# Reading a Binder Interface on a Rieske 2Fe-2S Domain

How does a small protein hold a surface that is part grease, part aromatic loop and part bare backbone? That is the problem posed by our target, a bacterial Rieske 2Fe-2S domain-containing protein. Domains of this family carry an iron-sulfur cluster held by cysteines and histidines.

Target sequence: MKASSDYSPGTSRPAGEYPVGQASDFSERQARVFVINGIEIGVYRRGSRFYAYRNTCPHQGGPVCEGMVLGKVEPNVEGDRTITGERFSEDLLHIVCPWHGYEYDLTTGRCVTDSRMRLRTHDVVQRGEELYVRA

The binder is a 67-residue minibinder.

Starting binder sequence: DREMARLMRRRIRKELDNTDPEKHPQPLQKVFLKLMKEVGVTDQQAIERYFRIFNLFFNEELERRRQ

Modelled complex:
């Protein structure tokens, strides 16, 4: 019975899963970008969950996973229309493409300003501390 | 703050004036971070707040140019 090839990165890629390290290797609000089958895929950590997106902005192809991650800020608008305070949504983080500033919900990949644009999503599989991306 | 806003708007206009419509403009984030370095802003929270303002001004200027 041969099952030894399932664990040899570089010689076998069973089920299309590619190792991307351990959960503790990831901090919040920073993607780690991996090259998998010639495609750049950014992996984000949000609490105990992980999200992976192709590093290609659907607007014009910019490296979206290299952009800043910012919490949604709700302005405190006064009668003179000045912004006088900030509220951070702890549930809503945005990935901001570094080319033109298009923003995408970190957990869904949907563009905030255009519901027809979405990042290409990849599944993240966690087995214990080990993480894999399906590509 | 008002001087920062003026600097941002000037940098955005300069960048967009030099943009070939058949090429990508320089990345918004790269232009912004270069400005922050030039004016000496290194605090990460200030950078994040200024980036949101810069992104807003960038999109305002793009919209103005579409008239």
């Amino acid at each position: 019975m041969k099952a030894s090839s399932d664990y040899s990165p570089g010689t076998s890629r069973p089920a299309g899963e590619y190792p991307v390290g351990q959960a503790s290797d990831f901090s919040e609000r920073q993607a780690r970008v991996f090259v998998i089958n010639g495609i750049e895929i950014g992996v984000y950590r949000r609490g105990s969950r992980f999200y992976a997106y192709r590093n290609t902005c659907p607007h014009q192809g910019g490296p979206v996973c290299e952009g800043m991650v910012l919490g949604k800020v709700e302005p405190n608008v006064e009668g003179d229309r000045t912004i006088t305070g900030e509220r951070f949504s702890e549930d809503l983080l945005h990935i901001v493409c570094p080319w033109h500033g298009y923003e995408y919900d970190l957990t869904t990949g949907r563009c905030v300003t255009d519901s027809r644009m979405r990042l290409r999503t990849h599944d993240v599989v966690q087995r214990g501390e080990e993480l894999y991306v399906r590509a | 703050d008002r001087e920062m806003a003026r600097l941002m708007r000037r940098r955005i206009r300069k960048e967009l004036d030099n943009t070939d419509p058949e090429k990508h403009p320089q990345p918004l984030q790269k232009v912004f971070l270069k400005l922050m370095k030039e004016v000496g802003v290194t605090d990460q929270q200030a950078i994040e707040r200024y980036f949101r303002i810069f992104n807003l001004f960038f999109n305002e200027e793009l919209e103005r140019r579409r008239q």

Structures and binding effects alike are computed here, taken from how a structure prediction model scores the interface; nothing was measured.

On the target, Met68, Leu70 and Val96 offer a greasy patch. Beside it runs a loop, Pro98, Trp99 and His100, with exposed backbone that wants hydrogen-bonding partners. Glu86 and Glu103 add negative charge. The binder meets all this with a loop (residues 24 to 27), helix 2 and helix 3. Each variant below changes the current lead, which at first is the starting design.

## Where the loop runs into helix 2

Problem: Binder Gln29 sits near the start of helix 2, and its side chain ends in a neutral, polar amide. Leucine is similar in size but purely greasy. Would p.Gln29Leu tighten or loosen the grip on the target?

Solution: Loosen it, the model predicts, so the starting design remains the current lead. The glutamine side chain hydrogen-bonds to the backbone of target Glu66 and Met68 and packs against Met68 and Pro98, while its own backbone pairs with that of Pro98. Leucine is not placed with confidence. A likely reason is that it cannot replace the side chain's hydrogen bonds.

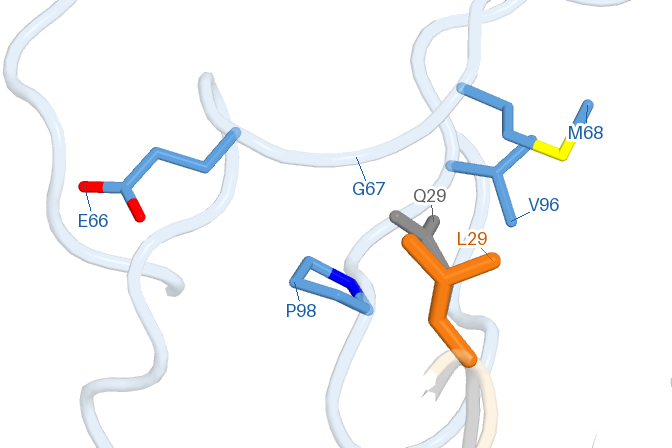
Close-up of p.Gln29Leu, old side chain in gray and new one in orange, with target residues Glu66, Gly67, Met68, Val96 and Pro98 in blue. These views use one predicted model apiece and draw its polar contacts as dashes; the text counts only contacts that most of the models share.

Problem: Two residues earlier, in the loop, lies binder Pro27. Asparagine brings a polar amide in place of a rigid ring. Is p.Pro27Asn expected to be affinity-enhancing or affinity-reducing?

Solution: Expected to be enhancing, and the substitution is carried into the current lead. Proline packs on target Trp99, and so does asparagine. Meanwhile, neighboring Pro25 gives up its packing on His100. These contacts do not show where the predicted gain comes from.

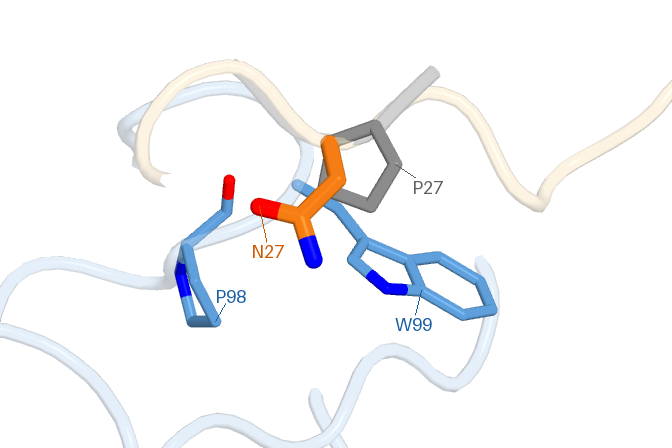
Close-up of p.Pro27Asn with target residues Pro98 and Trp99.

## Along helix 3

Problem: Binder Asn55 sits on helix 3. Methionine is longer and greasy, with no amide. Is binding to the target preserved, improved, or reduced following p.Asn55Met?

Solution: Reduced, by prediction, and the current lead is unchanged. Asparagine packs on target Gly101 and hydrogen-bonds to its backbone. Methionine keeps the packing but loses the bond, as we would expect of a nonpolar side chain, and that loss probably contributes.

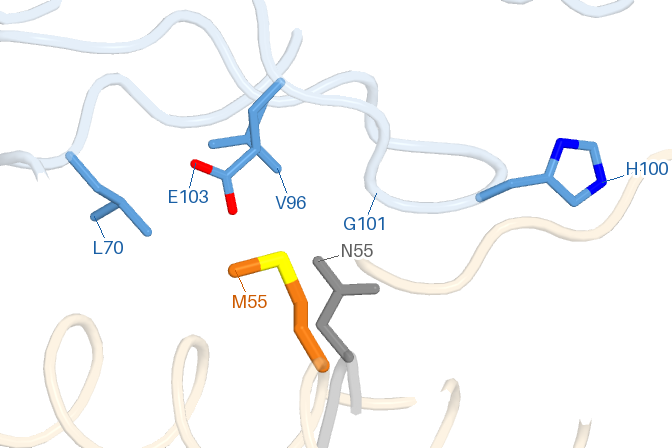
Close-up of p.Asn55Met with target residues Leu70, Val96, His100, Gly101 and Glu103.

Problem: One turn further along helix 3 is binder Phe58. Leucine stays greasy but gives up the aromatic ring. Would p.Phe58Leu tighten or loosen the grip on the target?

Solution: Loosen it, and by a large margin in the model's estimate; the substitution is dropped. Phenylalanine makes only light contact with target Trp99 and His100, and leucine has no confident placement at all. Losing the ring may matter beside two aromatic residues, but such slight contacts do not account for so large an effect.

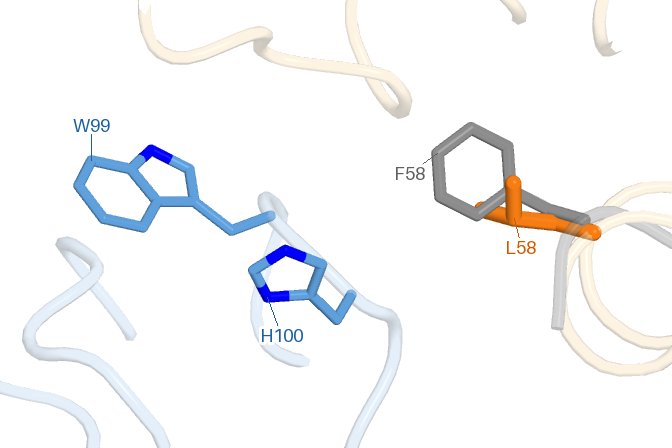
Close-up of p.Phe58Leu, the variant laid onto the earlier design's pose, with target residues Trp99 and His100.

Problem: At the other end of the helix 3 contact surface is binder Glu48. Proline is smaller and carries no charge. Is p.Glu48Pro expected to be affinity-enhancing or affinity-reducing?

Solution: Expected to be reducing, so the current lead keeps its glutamate. That glutamate packs on target Leu70, whereas proline only grazes it. The smaller side chain probably covers less of the leucine.

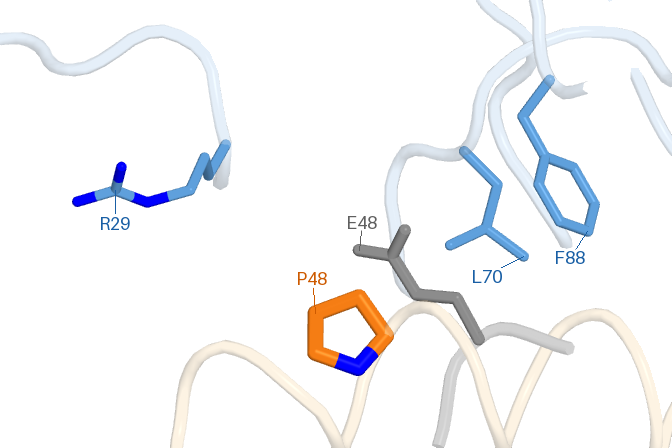
Close-up of p.Glu48Pro with target residues Arg29, Leu70 and Phe88.

## The loop facing Trp99

Problem: Back in the loop, consider binder Pro25. Alanine trims the ring down to a single methyl group. Is binding to the target preserved, improved, or reduced following p.Pro25Ala?

Solution: Reduced, according to the model, and proline stays. Yet the contacts seem to point the other way. Proline touches target Trp99 only lightly, while alanine packs on it, and binder Leu28 gains packing there too. The contacts leave this result unexplained.

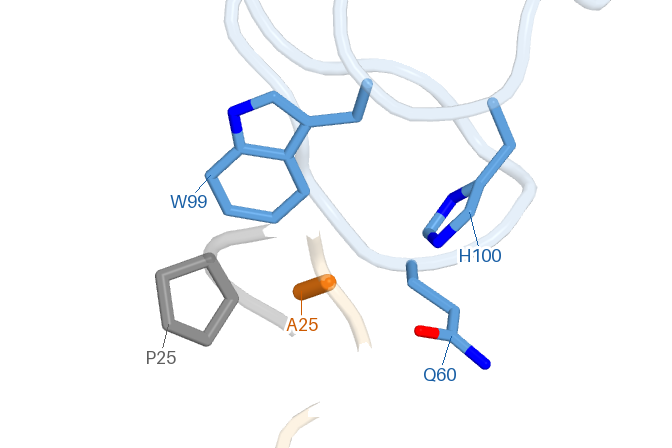
Close-up of p.Pro25Ala with target residues Gln60, Trp99 and His100.

Problem: Position 27 now holds asparagine. Threonine is also small and polar, but has a hydroxyl and a methyl instead of the amide. Would p.Asn27Thr tighten or loosen the grip on the target?

Solution: Loosen it, with a large predicted loss, so asparagine is retained. Asparagine packs on target Trp99, and threonine barely reaches it. The weaker packing may be part of the answer. It cannot be all of it, since the earlier proline packed there too and still ranked below asparagine.

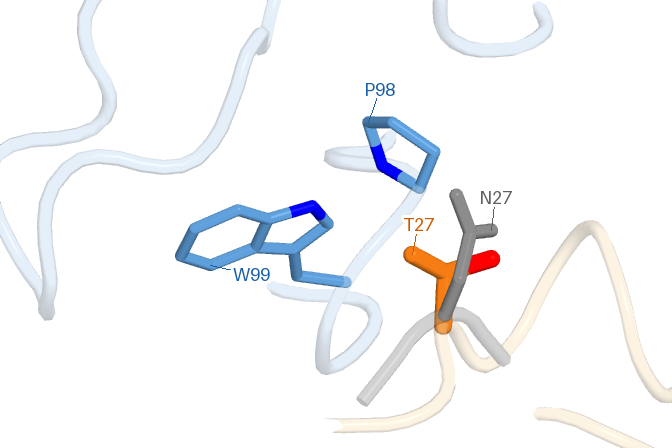
Close-up of p.Asn27Thr with target residues Pro98 and Trp99.

Problem: At the front of this loop is binder His24. Aspartate swaps an aromatic ring for a short, negatively charged group. Is p.His24Asp expected to be affinity-enhancing or affinity-reducing?

Solution: Expected to be neither; the two rank about level, and the current lead keeps histidine. Histidine packs on target Trp99, while aspartate holds no steady contact with the target. We may infer that this histidine contact contributes little.

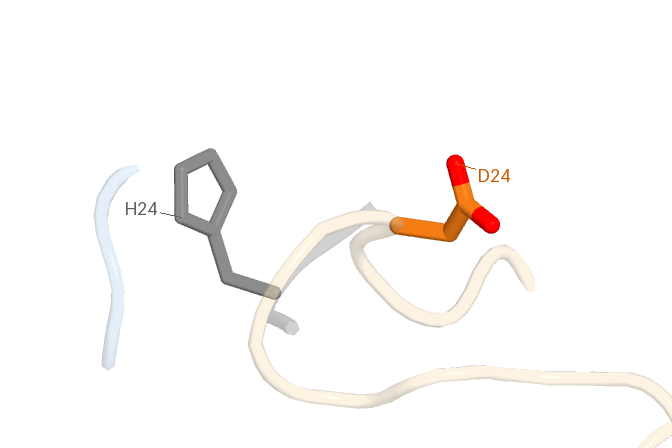
Close-up of p.His24Asp, the old binder laid onto the new pose, with no target residue close enough to be drawn.

## Position 29 revisited

Problem: We have tried grease at binder Gln29. What about a long side chain with a positive charge? Is binding to the target preserved, improved, or reduced following p.Gln29Lys?

Solution: Reduced, and the predicted drop is large; glutamine stays. In the current lead it still hydrogen-bonds through its side chain to the backbone of target Glu66 and Met68, and it packs on Gly67, Met68 and Pro98. The model finds no trustworthy position for lysine. A charged amine is probably a poor stand-in for a neutral amide here.

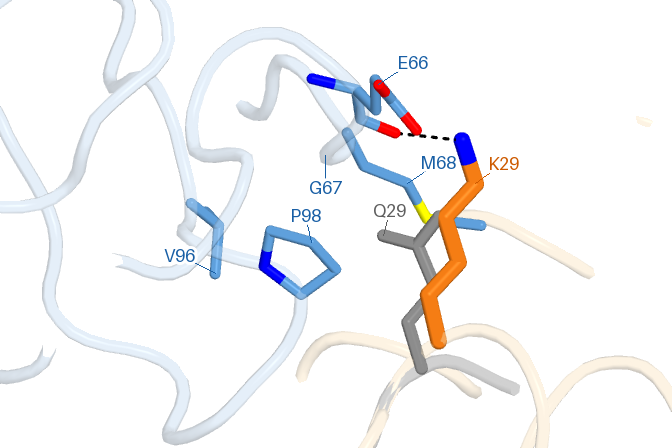
Close-up of p.Gln29Lys with target residues Glu66, Gly67, Met68, Val96 and Pro98.

Problem: Then try the opposite charge on a shorter side chain. Would p.Gln29Asp tighten or loosen the grip on the target?

Solution: Loosen it, again with a large predicted loss, and the current lead is unaltered. The same glutamine contacts are at stake, and aspartate is not confidently placed either. Being both shorter and charged, it likely cannot take over the amide's role.

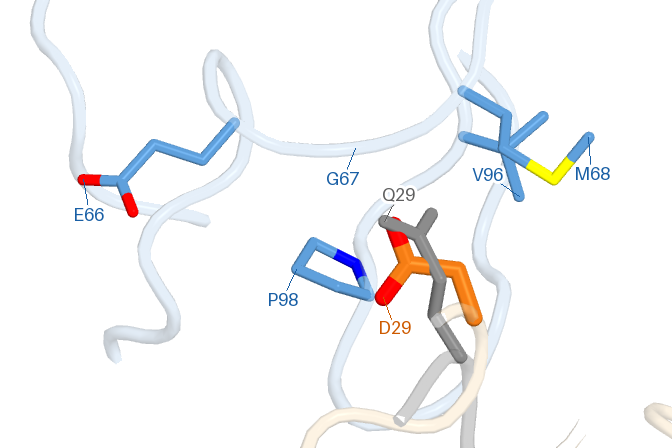
Close-up of p.Gln29Asp with target residues Glu66, Gly67, Met68, Val96 and Pro98.

## The loop's approach and the helix 3 flank

Problem: This variant carries two substitutions. In the loop, a polar binder glutamine becomes an aromatic tyrosine; on helix 3, a greasy leucine becomes a positively charged arginine. Is p.Gln26Tyr with p.Leu56Arg expected to be affinity-enhancing or affinity-reducing?

Solution: Expected to be enhancing, and both changes enter the current lead. Gln26 brushes target Trp99 and His100; Tyr26 touches them just as lightly, along with Pro98. Leu56 has no steady target contact, whereas Arg56 forms a salt bridge with target Glu86, a natural match of charges. The backbone of binder Pro21 also gains a hydrogen bond to His100, though Gln29 loses packing on Gly67 and Phe51 on Leu70. Since the two came together, neither can claim the gain.

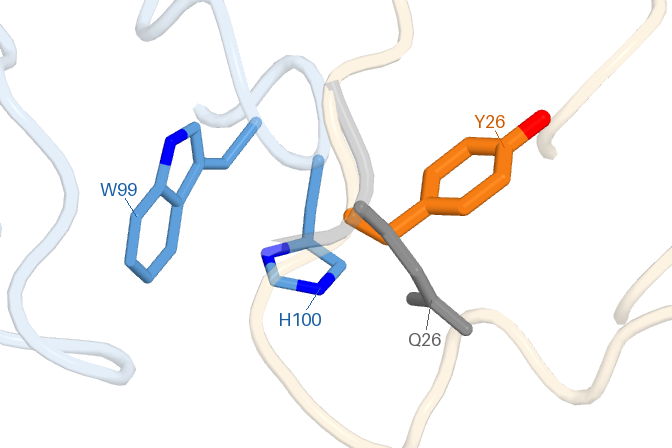
Close-up of p.Gln26Tyr with target residues Trp99 and His100.

Problem: Further back in the chain, binder Thr19 lies in a loop. Serine keeps the hydroxyl but drops a methyl. Is binding to the target preserved, improved, or reduced following p.Thr19Ser?

Solution: Reduced, the model suggests, so threonine remains. Neither residue steadily contacts the target. The one recorded change is at binder Glu22, whose backbone loses a hydrogen bond to target Gln60. Any effect is therefore probably indirect, and its cause is unclear.

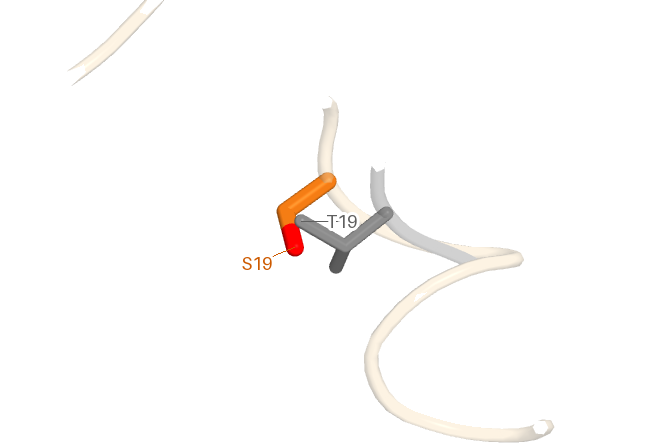
Close-up of p.Thr19Ser, with no target residue close enough to be drawn.

Problem: Does the new tyrosine at binder position 26 need its ring, or would any greasy side chain do? Would p.Tyr26Leu tighten or loosen the grip on the target?

Solution: Loosen it, by prediction, and tyrosine is kept. Both side chains lightly touch target Pro98, Trp99 and His100. With leucine, however, the backbone hydrogen bonds from binder Pro21 to His100 and from Glu22 to Gln60 disappear. Tyrosine's aromatic, partly polar character may suit this spot better.

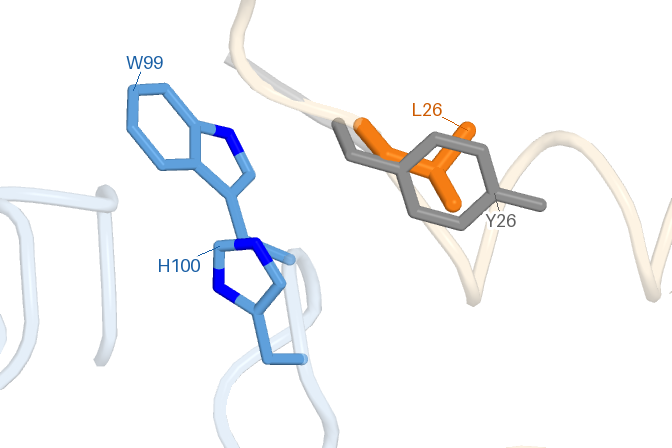
Close-up of p.Tyr26Leu with target residues Trp99 and His100.

## Helix 3 again, and helix 1 behind it

Problem: Methionine cost binder position 55 its hydrogen bond. Histidine is larger than asparagine but can still form one. Is p.Asn55His expected to be affinity-enhancing or affinity-reducing?

Solution: Expected to be reducing, and asparagine holds its place. Histidine preserves both the hydrogen bond to the backbone of target Gly101 and the packing on it, and binder Phe51 even gains packing on Leu70. The listed contacts do not explain the loss, although extra bulk, shared with methionine, is a possibility.

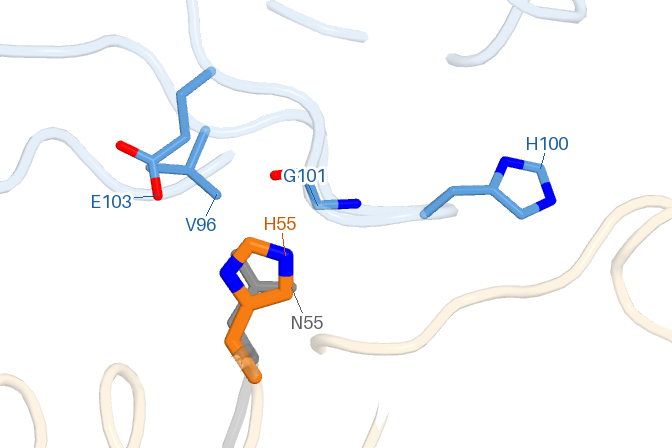
Close-up of p.Asn55His with target residues Val96, His100, Gly101 and Glu103.

Problem: Binder Glu15 belongs to helix 1, away from the target. Tyrosine trades its negative charge for a large aromatic ring. Is binding to the target preserved, improved, or reduced following p.Glu15Tyr?

Solution: Improved, in the model's ranking, and tyrosine joins the current lead. Neither side chain steadily contacts the target, so the benefit is presumably indirect. Elsewhere, binder Tyr26 now packs on His100, and Leu28 on both Trp99 and His100. In exchange, the backbone hydrogen bonds of Pro21 and Glu22 go, as does Gln29's packing on Met68.

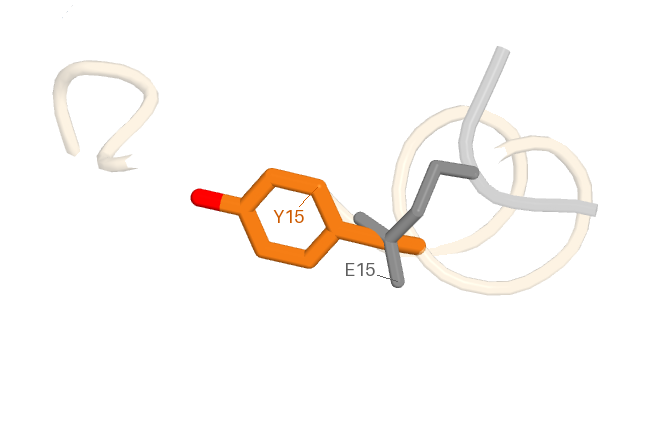
Close-up of p.Glu15Tyr, with no target residue close enough to be drawn.

## Position 28, at the start of helix 2

Problem: Binder Leu28 opens helix 2 against the aromatic loop. Isoleucine is equally greasy and the same size, only branched differently. Would p.Leu28Ile tighten or loosen the grip on the target?

Solution: Neither, likely; the prediction is about level, and leucine stays in the current lead. Both residues pair backbone to backbone with target Pro98 and Trp99 and pack on Trp99 and His100. Two contacts appear elsewhere, Gln29 packing on Met68 and Arg56 bridging to Glu86, without a clear benefit. Similar size and greasiness probably explain the tie.

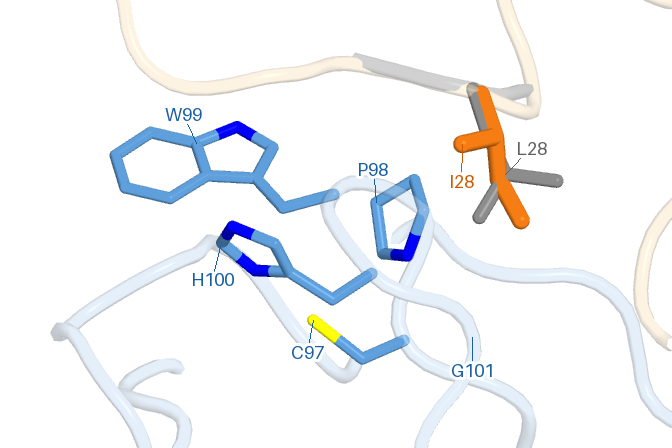
Close-up of p.Leu28Ile with target residues Cys97, Pro98, Trp99, His100 and Gly101.

Problem: Now give the same position length and a positive charge. Is p.Leu28Arg expected to be affinity-enhancing or affinity-reducing?

Solution: Expected to be reducing, so leucine is kept. Arginine retains leucine's contacts and adds a side-chain hydrogen bond to the backbone of target His100, and Arg56 regains its salt bridge with Glu86. But binder Asn55 loses its hydrogen bond and packing at Gly101, and Asn59 its hydrogen bond to the His100 backbone. Those losses may outweigh the gains.

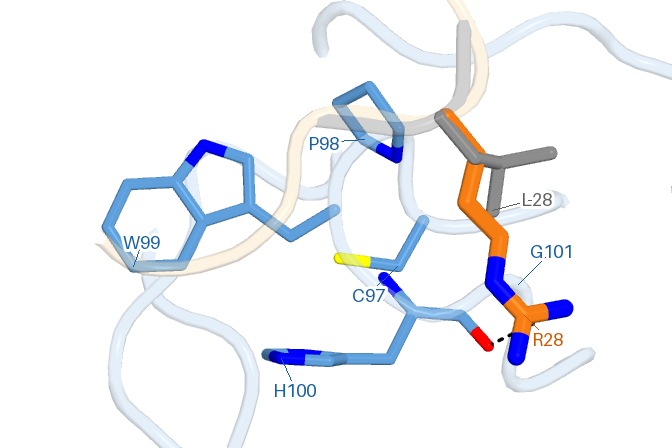
Close-up of p.Leu28Arg with target residues Cys97, Pro98, Trp99, His100 and Gly101.

## The best design

The last current lead is the overall best. It carries p.Pro27Asn, p.Gln26Tyr, p.Leu56Arg and p.Glu15Tyr, and is predicted to be far better than the start, with a confidently modelled interface.

Final binder sequence: DREMARLMRRRIRKYLDNTDPEKHPYNLQKVFLKLMKEVGVTDQQAIERYFRIFNRFFNEELERRRQ

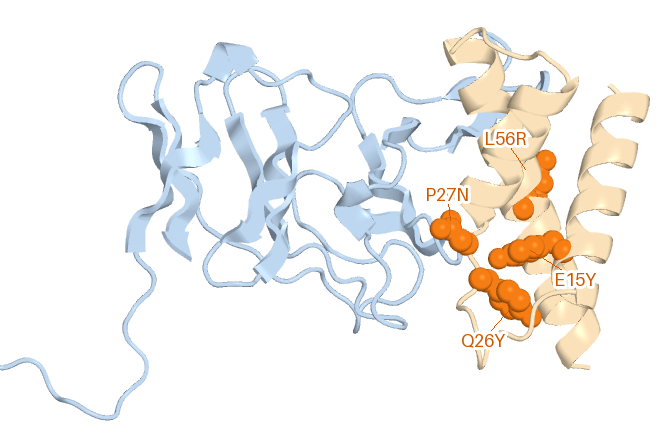
The whole final complex, target in pale blue and binder in pale orange, with the side chains that differ from the start as orange spheres.

## What this target wants from a binder

The predictions favor a neutral amide at position 29, where glutamine reaches the backbone of Glu66 and Met68; grease fares worse, and either charge much worse. At 55 they favor compact asparagine against Gly101: methionine and histidine both lose ground, so a hydrogen bond alone is not enough.

Facing Trp99 and His100, they favor asparagine at 27, a greasy residue such as leucine or isoleucine at 28, and tyrosine over leucine at 26. Keep proline at 25 and phenylalanine at 58, though the contacts do not say why. Position 24 appears tolerant, at least of aspartate.

On the greasy patch, Phe32, Leu33 and Phe51 cover Met68, with Phe51 also reaching Leu70 and Val96. Arg52 adds a salt bridge with Glu103. These were never varied, so their importance is inferred from contacts alone. Glu48 is favored over proline beside Leu70.

Arg56 remains uncertain: it arrived together with Tyr26, and its salt bridge with Glu86 is absent from the final interface. Finally, look behind the interface as well, since positions 15 and 19 shift the prediction without steadily touching the target.